# Designing a minibinder against FliS

The site on FliS, a bacterial flagellar secretion chaperone, is a helical surface where nonpolar side chains lie among amides, charges and a tyrosine. A binder has to cover the greasy parts without cutting the polar groups off from water or a suitable partner.

Target sequence: MSSLRDANAYAKVGVESGILAASPHQRIVMLFDSYQASIRIARLHLQAGHIAEKGQAITKAINIVSQGLRASLDLEQGGEIAVQLDQLYDYVVRVLLRANLNNDDDALTTAAALLENVAAAWRAIGSHIEEER

Starting binder, 93 residues: MSREERRAFLREFARRFIEFLKSEGEDGEEAERIARAVAEFAEENGIVSPPLLAVLFLLFLMKYDPSFNPNSPEFDEEKFERYVRALTRFAEQ

Predicted structure:
Amino acid sequence: MSSLRDANAYAKVGVESGILAASPHQRIVMLFDSYQASIRIARLHLQAGHIAEKGQAITKAINIVSQGLRASLDLEQGGEIAVQLDQLYDYVVRVLLRANLNNDDDALTTAAALLENVAAAWRAIGSHIEEER
Amino acid sequence: MSREERRAFLREFARRFIEFLKSEGEDGEEAERIARAVAEFAEENGIVSPPLLAVLFLLFLMKYDPSFNPNSPEFDEEKFERYVRALTRFAEQ
Repeated sequence: MSSLRDANAYAKVGVESGILAASPHQRIVMLFDSYQASIRIARLHLQAGHIAEKGQAITKAINIVSQGLRASLDLEQGGEIAVQLDQLYDYVVRVLLRANLNNDDDALTTAAALLENVAAAWRAIGSHIEEER
Repeated sequence: MSREERRAFLREFARRFIEFLKSEGEDGEEAERIARAVAEFAEENGIVSPPLLAVLFLLFLMKYDPSFNPNSPEFDEEKFERYVRALTRFAEQ
């Protein structure tokens, strides 16, 4: 029951995506997976000198954060956690913009690290909810 | 895990976190205040997942310490990024 409040910060994703079969929690997991994959792709292209493709991958990562993760937050019912997550996501977007402008691989690894714990935490909430009762 | 076992786990996790913050140069009184706030929140919500606890510590630091708040004029970006990487390793133990 207590974990449902954290899950409720993202409840709107499931409702707005009613065509998709994925649960609200699983939808957010997929967004984190796509984000991390986009960063890995950006880094590979940057290392290979493929600057246009690197930019496309970074833009995808920015959109996942801005249009997926941030847009899915329930700031009304998510309380202080949702507000602080929104601030973290905003910072991640700023890091990604800097990485894209400067072709900065270290900034890309920072952007991945910034959300690594959040993604792990979200996965843990899902498995815990199914086993609470 | 029993309620008593969860409490013991949270106290030990908070102790390790306070030591971690002190080793990174943070004030001991502030570290204890933040660790207590996180432990109380985790206990009230039945949270014992190390990745989730690590996130809670980060979010509470952002709330209570201006040097960890990206919207504060006191924001120390290099410290924040170093801490996030260190916290990831801390949570994996």

None of these binders has been made or assayed, so all structures and binding outcomes are computed. Every mutation is in the binder, and each variant is built on and compared with the best design so far.

## Helices 3 and 4 and the loop between them

With L56D+F60M+F80L+R85F, predicted binding is much weaker. Binder Leu56 and Phe60 originally graze target Ile81, Phe80 rests against target Leu88, Tyr91 and Leu114, and Arg85 hydrogen-bonds to target Thr109 and Thr110. The variant has no reliable modelled placement. A charge near Ile81 and a ring unable to replace arginine's hydrogen bonds are both plausible costs.

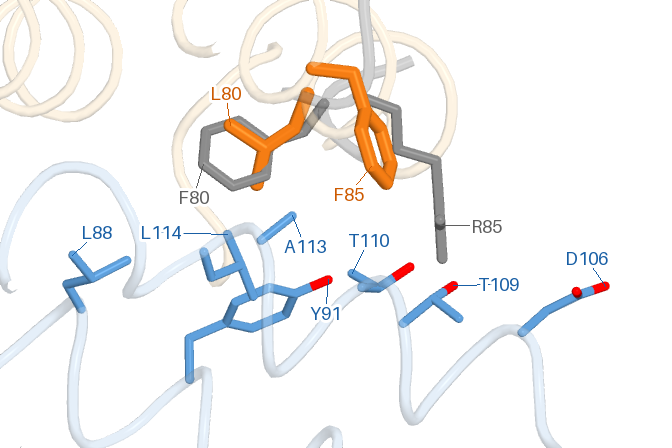
R85F and F80L near target Leu88, Tyr91, Thr109, Thr110 and Leu114, with old side chains gray, new ones orange and target residues blue. Dashes in these pictures mark polar contacts in a single prediction; the description keeps to bonds found in a majority of the models.

I47V+F75Y sends computed binding sharply down. Binder Ile47 has no consistent target contact, while Phe75 lies against target Tyr91. An added hydroxyl may fit poorly there, but the model cannot place this variant with confidence.

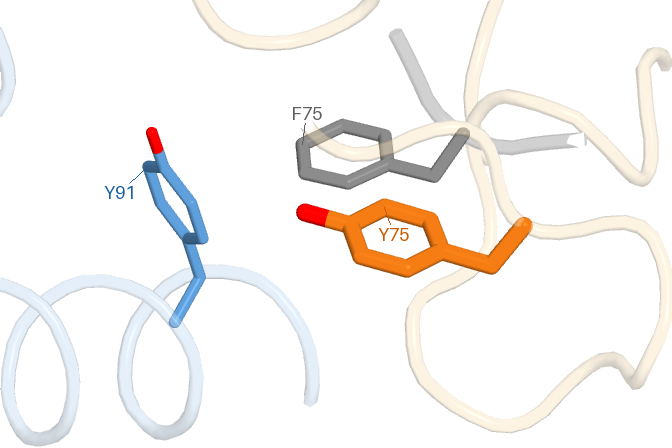
F75Y beside target Tyr91.

Predicted affinity is lower for V55I+R85E. Binder Ile55 keeps valine's contacts with target Asn117 and Val118, but Glu85 loses arginine's hydrogen bonds to the target threonines. Binder Glu77 and Glu81 also lose contacts with target Tyr91, suggesting that helix 4 sits less well.

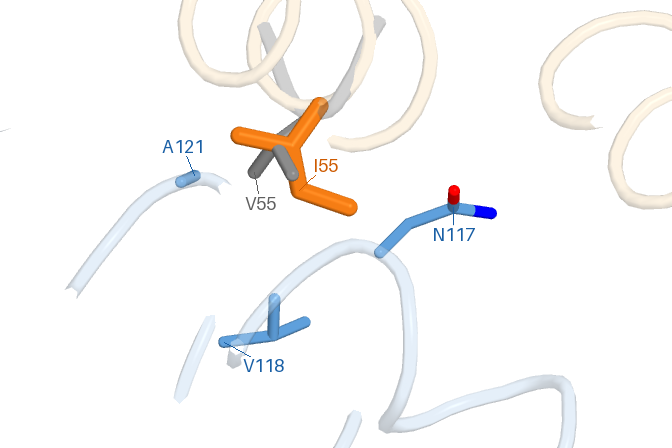
V55I near target Asn117, Val118 and Ala121.

P51N+K63R+P70L+E77K is far less likely to bind, by the model. Binder Asn51 adds a hydrogen bond to target Asn117, Arg63 keeps the salt bridge to target Glu80, and Leu70 reaches target Gln87 as well as Tyr91. However, binder Lys77 gives up glutamate's hydrogen bond to Tyr91 and replaces its salt bridge to target Arg98 with a like-charge pairing, a likely source of the loss.

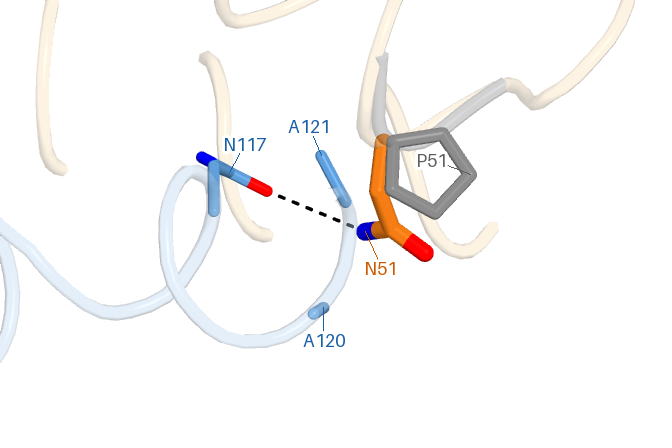
P51N near target Asn117, Ala120 and Ala121.

For F75Y+E77R, predicted binding is much weaker. Both original residues touch target Tyr91, and the variant has no dependable docked structure. Arginine at binder position 77 would again bring positive charge toward target Arg98, though its effect cannot be separated from the tyrosine's.

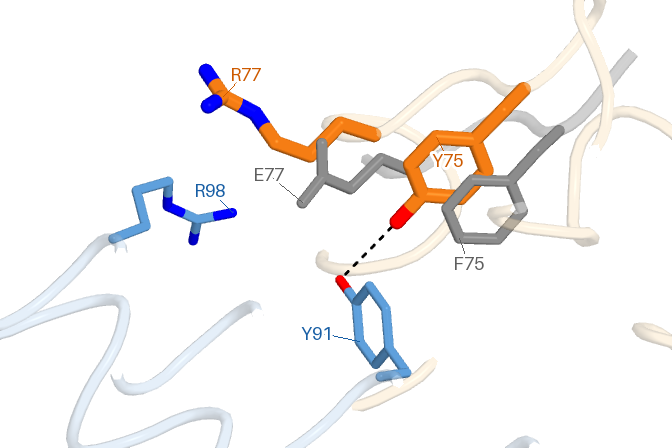
E77R and F75Y near target Tyr91 and Arg98.

Computed binding falls steeply with N71S+F75D. Binder Asn71 only brushes target Gln87 and Arg94, whereas Phe75 offers target Tyr91 a nonpolar face that aspartate cannot supply. This is a plausible cause, although the new placement is uncertain.

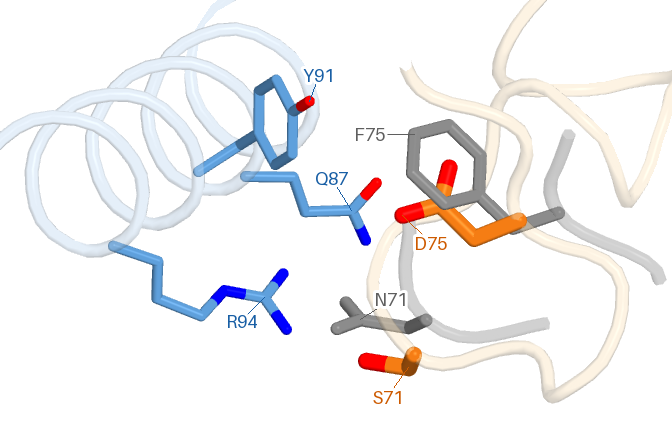
N71S and F75D near target Gln87, Tyr91 and Arg94, with the variant overlaid on the earlier design's pose.

V84S+T88H lowers predicted affinity. Binder His88 retains threonine's hydrogen bond to target Asn117 and also leans against target Glu116. Binder Val84 covers target Leu114, but the smaller, polar serine hardly reaches it, so lost hydrophobic contact may be responsible.

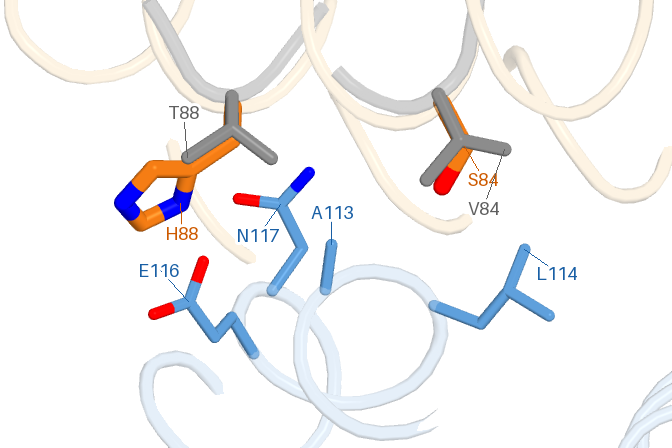
T88H and V84S near target Ala113, Leu114, Glu116 and Asn117.

## Helix 2, the following loop and the contacts of helices 3 and 4

With F41Y+G46K+V48A+L52I, predicted binding is stronger. Binder Tyr41 keeps the contact with target Ile81, and positions 46 and 48 remain clear of the target. Binder Ile52 adds target Ala124 to leucine's contacts with Ala121 and Ile125, while Val84 gains target Ala113. Fuller nonpolar coverage may help, but no mutation can be credited alone. All four are carried forward.

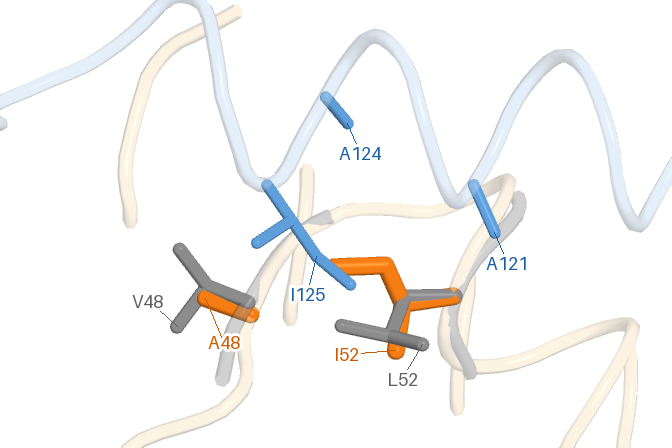
L52I and V48A, with target Ala121, Ala124 and Ile125.

N71L+F80S makes predicted affinity much lower. In the best design so far, binder Asn71 hydrogen-bonds to target Arg94, and Phe80 touches target Tyr91 and Leu114. Leucine cannot make that bond and serine is polar for such a patch, but without a trustworthy placement neither explanation is firm.

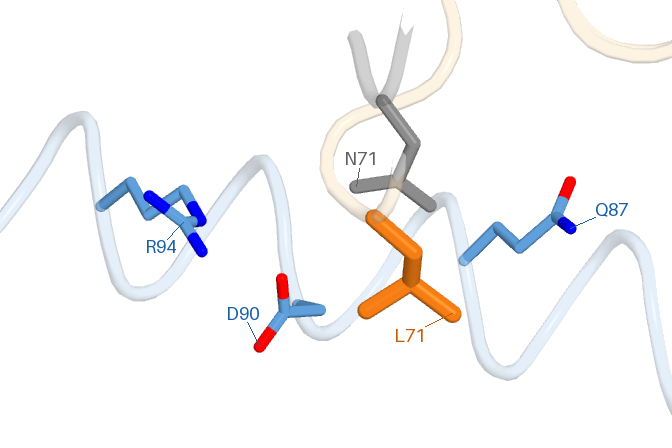
N71L near target Gln87, Asp90 and Arg94.

I52V+L87H is more likely to bind, by the model. Binder Val52 keeps target Ala121, trading Ala124 and Ile125 for target Tyr10. Where binder Leu87 only skims target Asn117, His87 forms a hydrogen bond involving the backbone, which may help secure helix 4. This variant becomes the best design so far.

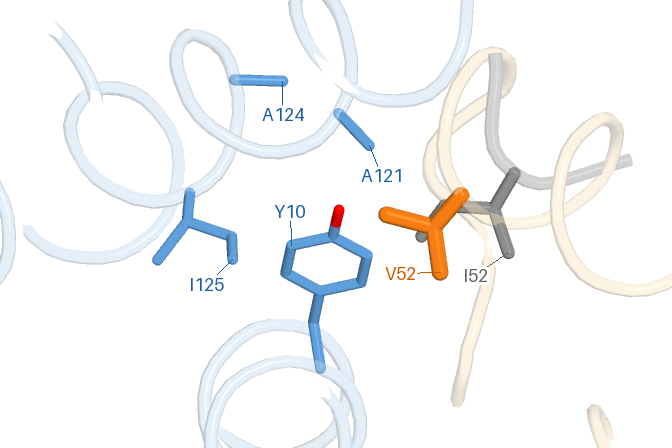
I52V near target Tyr10, Ala121, Ala124 and Ile125.

E44K+K46E leaves computed binding about the same. In the best design so far, binder Glu44 makes a backbone hydrogen bond with target Arg5, and Lys46 also touches Arg5. Both contacts vanish, suggesting that this edge of the site contributes little. The mutations are not kept.

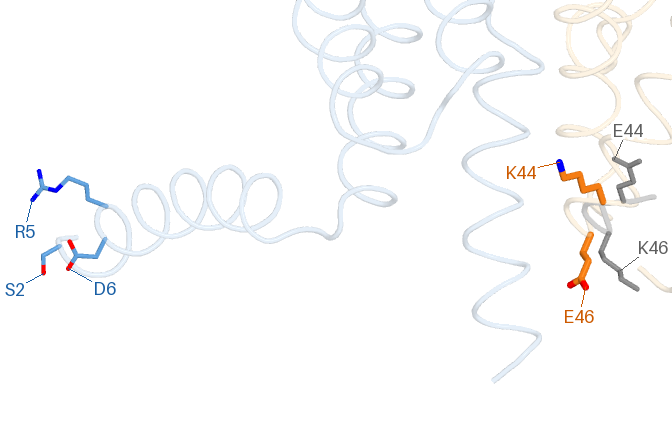
K46E and E44K near target Ser2, Arg5 and Asp6.

Predicted binding is far weaker for L58V+F75L. The shorter binder Val58 no longer reaches target Leu88. Binder Leu75 still touches target Tyr91, but Glu77 loses its hydrogen bond to that ring's residue, and Met62 and Lys63 lose target Gln87 and Gln84, respectively. The smaller side chains may support the interface less well.

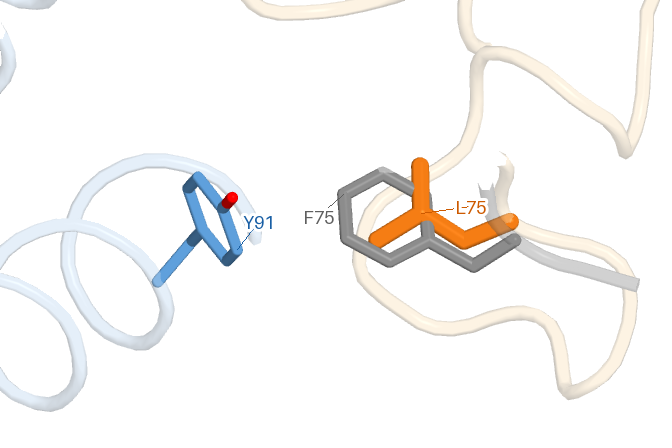
F75L beside target Tyr91.

Y41M+I47H brings a large drop in predicted affinity. Binder Met41 loses the ring's contact with target Ile81, and His47 loses isoleucine's contact with target Asp6. Binder Leu59 gains a backbone hydrogen bond with target Gln84, but Leu58 and Lys63 lose target Leu88 and Gln84, hinting that helix 3 shifts.

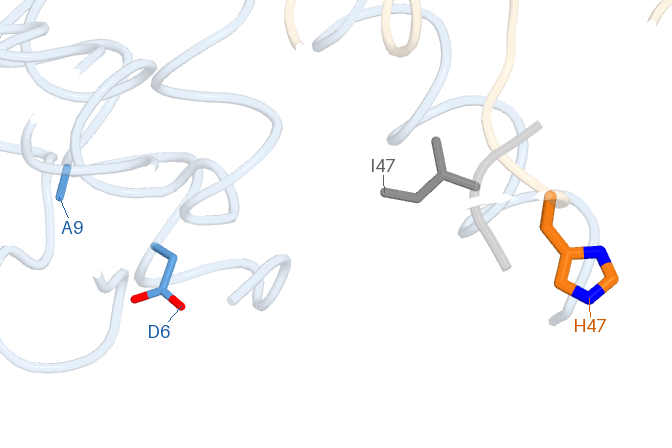
I47H near target Asp6 and Ala9.

With I47V+F80V, predicted binding is essentially unchanged, and the variant is set aside. Binder Val47 leaves target Asp6, while Val80 loses target Tyr91 and only grazes Leu114. A ring at binder position 80 therefore seems dispensable here. The tolerance of I47V also points toward F75Y as the problem in their earlier pairing, although the background differs.

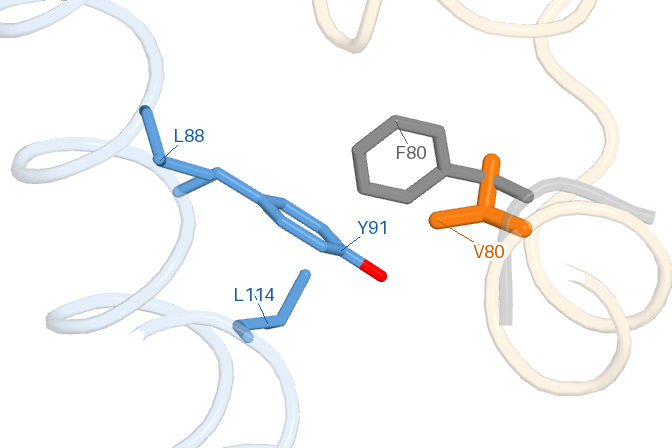
F80V near target Leu88, Tyr91 and Leu114.

Computed binding goes down with K46G+V55I. Binder Gly46 loses target Arg5, a contact shed earlier without evident cost. Binder Ile55 again touches target Asn117 and Val118, while Leu58 loses target Leu88. Both variants containing Ile55 fare worse, so its extra carbon may crowd the fit.

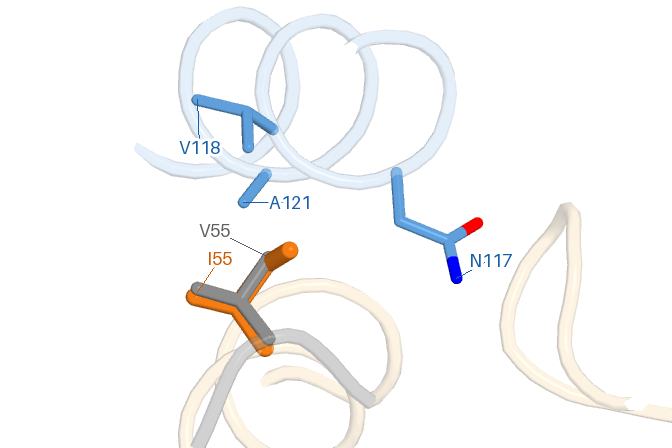
V55I against target Asn117, Val118 and Ala121.

## The region around target Gln87, Tyr91 and Thr110

Predicted affinity is higher with N71A+E81L. Binder Ala71 settles against target Gln87, which asparagine only brushes, and binder Asn69 gains a hydrogen bond to it. Binder Leu81 keeps glutamate's contact with target Thr110 and adds Tyr91, plausibly because a nonpolar side chain suits the ring. Binder Phe60 and Met62 also gain target Ile81 and Gln84, respectively. Both mutations are kept.

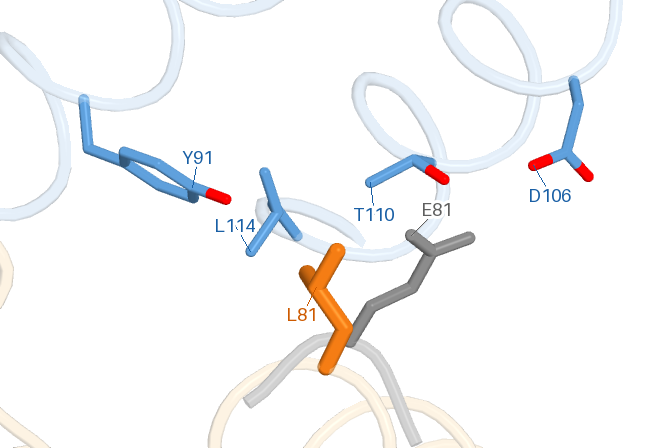
E81L near target Tyr91, Asp106, Thr110 and Leu114.

L81E+H87I is much less likely to bind, by the model. Binder Glu81 keeps target Thr110 but loses Tyr91, and Ile87 loses the backbone hydrogen bond with target Asn117, although binder Thr88 gains a hydrogen bond there. Binder Asn69 and Ala71 both leave target Gln87. The result is consistent with roles for Leu81 and His87, without separating them.

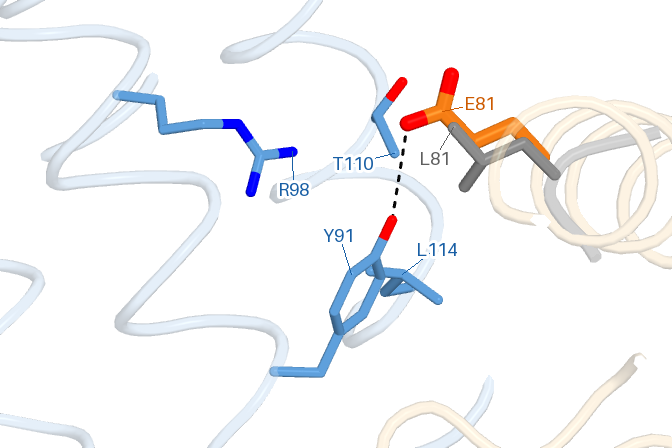
L81E near target Tyr91, Arg98, Thr110 and Leu114.

## The resulting design

The best design overall is the N71A+E81L variant, which differs from the start by F41Y+G46K+V48A+L52V+N71A+E81L+L87H. Its predicted binding is much stronger than the start's, and its interface is modelled with confidence.

Final sequence: MSREERRAFLREFARRFIEFLKSEGEDGEEAERIARAVAEYAEENKIASPPVLAVLFLLFLMKYDPSFNPASPEFDEEKFLRYVRAHTRFAEQ

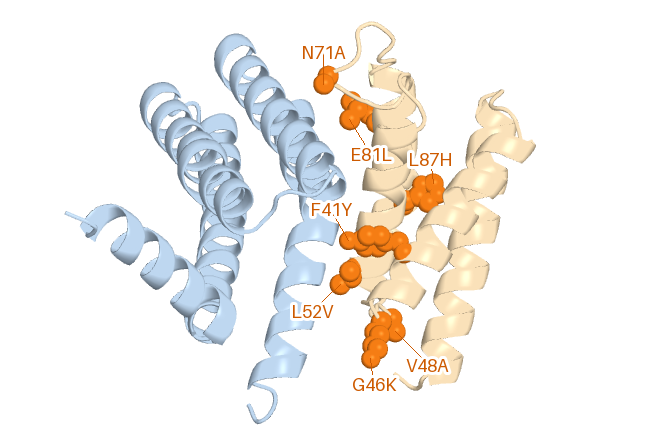
The final complex, with the target pale blue, the binder pale orange and side chains that differ from the start as orange spheres.

## What FliS wants from a binder

The predictions favor nonpolar cover around target Tyr91, supplied by binder Pro70, Phe75 and Leu81, with an acidic Glu77 linking Tyr91 and target Arg98. Along helix 3, they favor compact binder Val52 and Val55 near target Ala121 and Val118, and Leu58 near target Leu88. They also favor an aromatic binder residue 41 at target Ile81, and a nonpolar Val84 at target Leu114. Binder position 80 tolerates valine as well as phenylalanine.

Among the remaining contacts, the favored design places binder His87 at target Asn117, Arg85 at target Thr110, Lys63 at target Glu80, and Asn69 with a small Ala71 at target Gln87. Contacts with target Arg5 and Asp6 appear optional.

Because the mutations all come in combinations, these preferences are inferences. The predictions argue against replacing binder Phe75, putting positive charge at 77, enlarging Val55, or using serine at 80 or 84.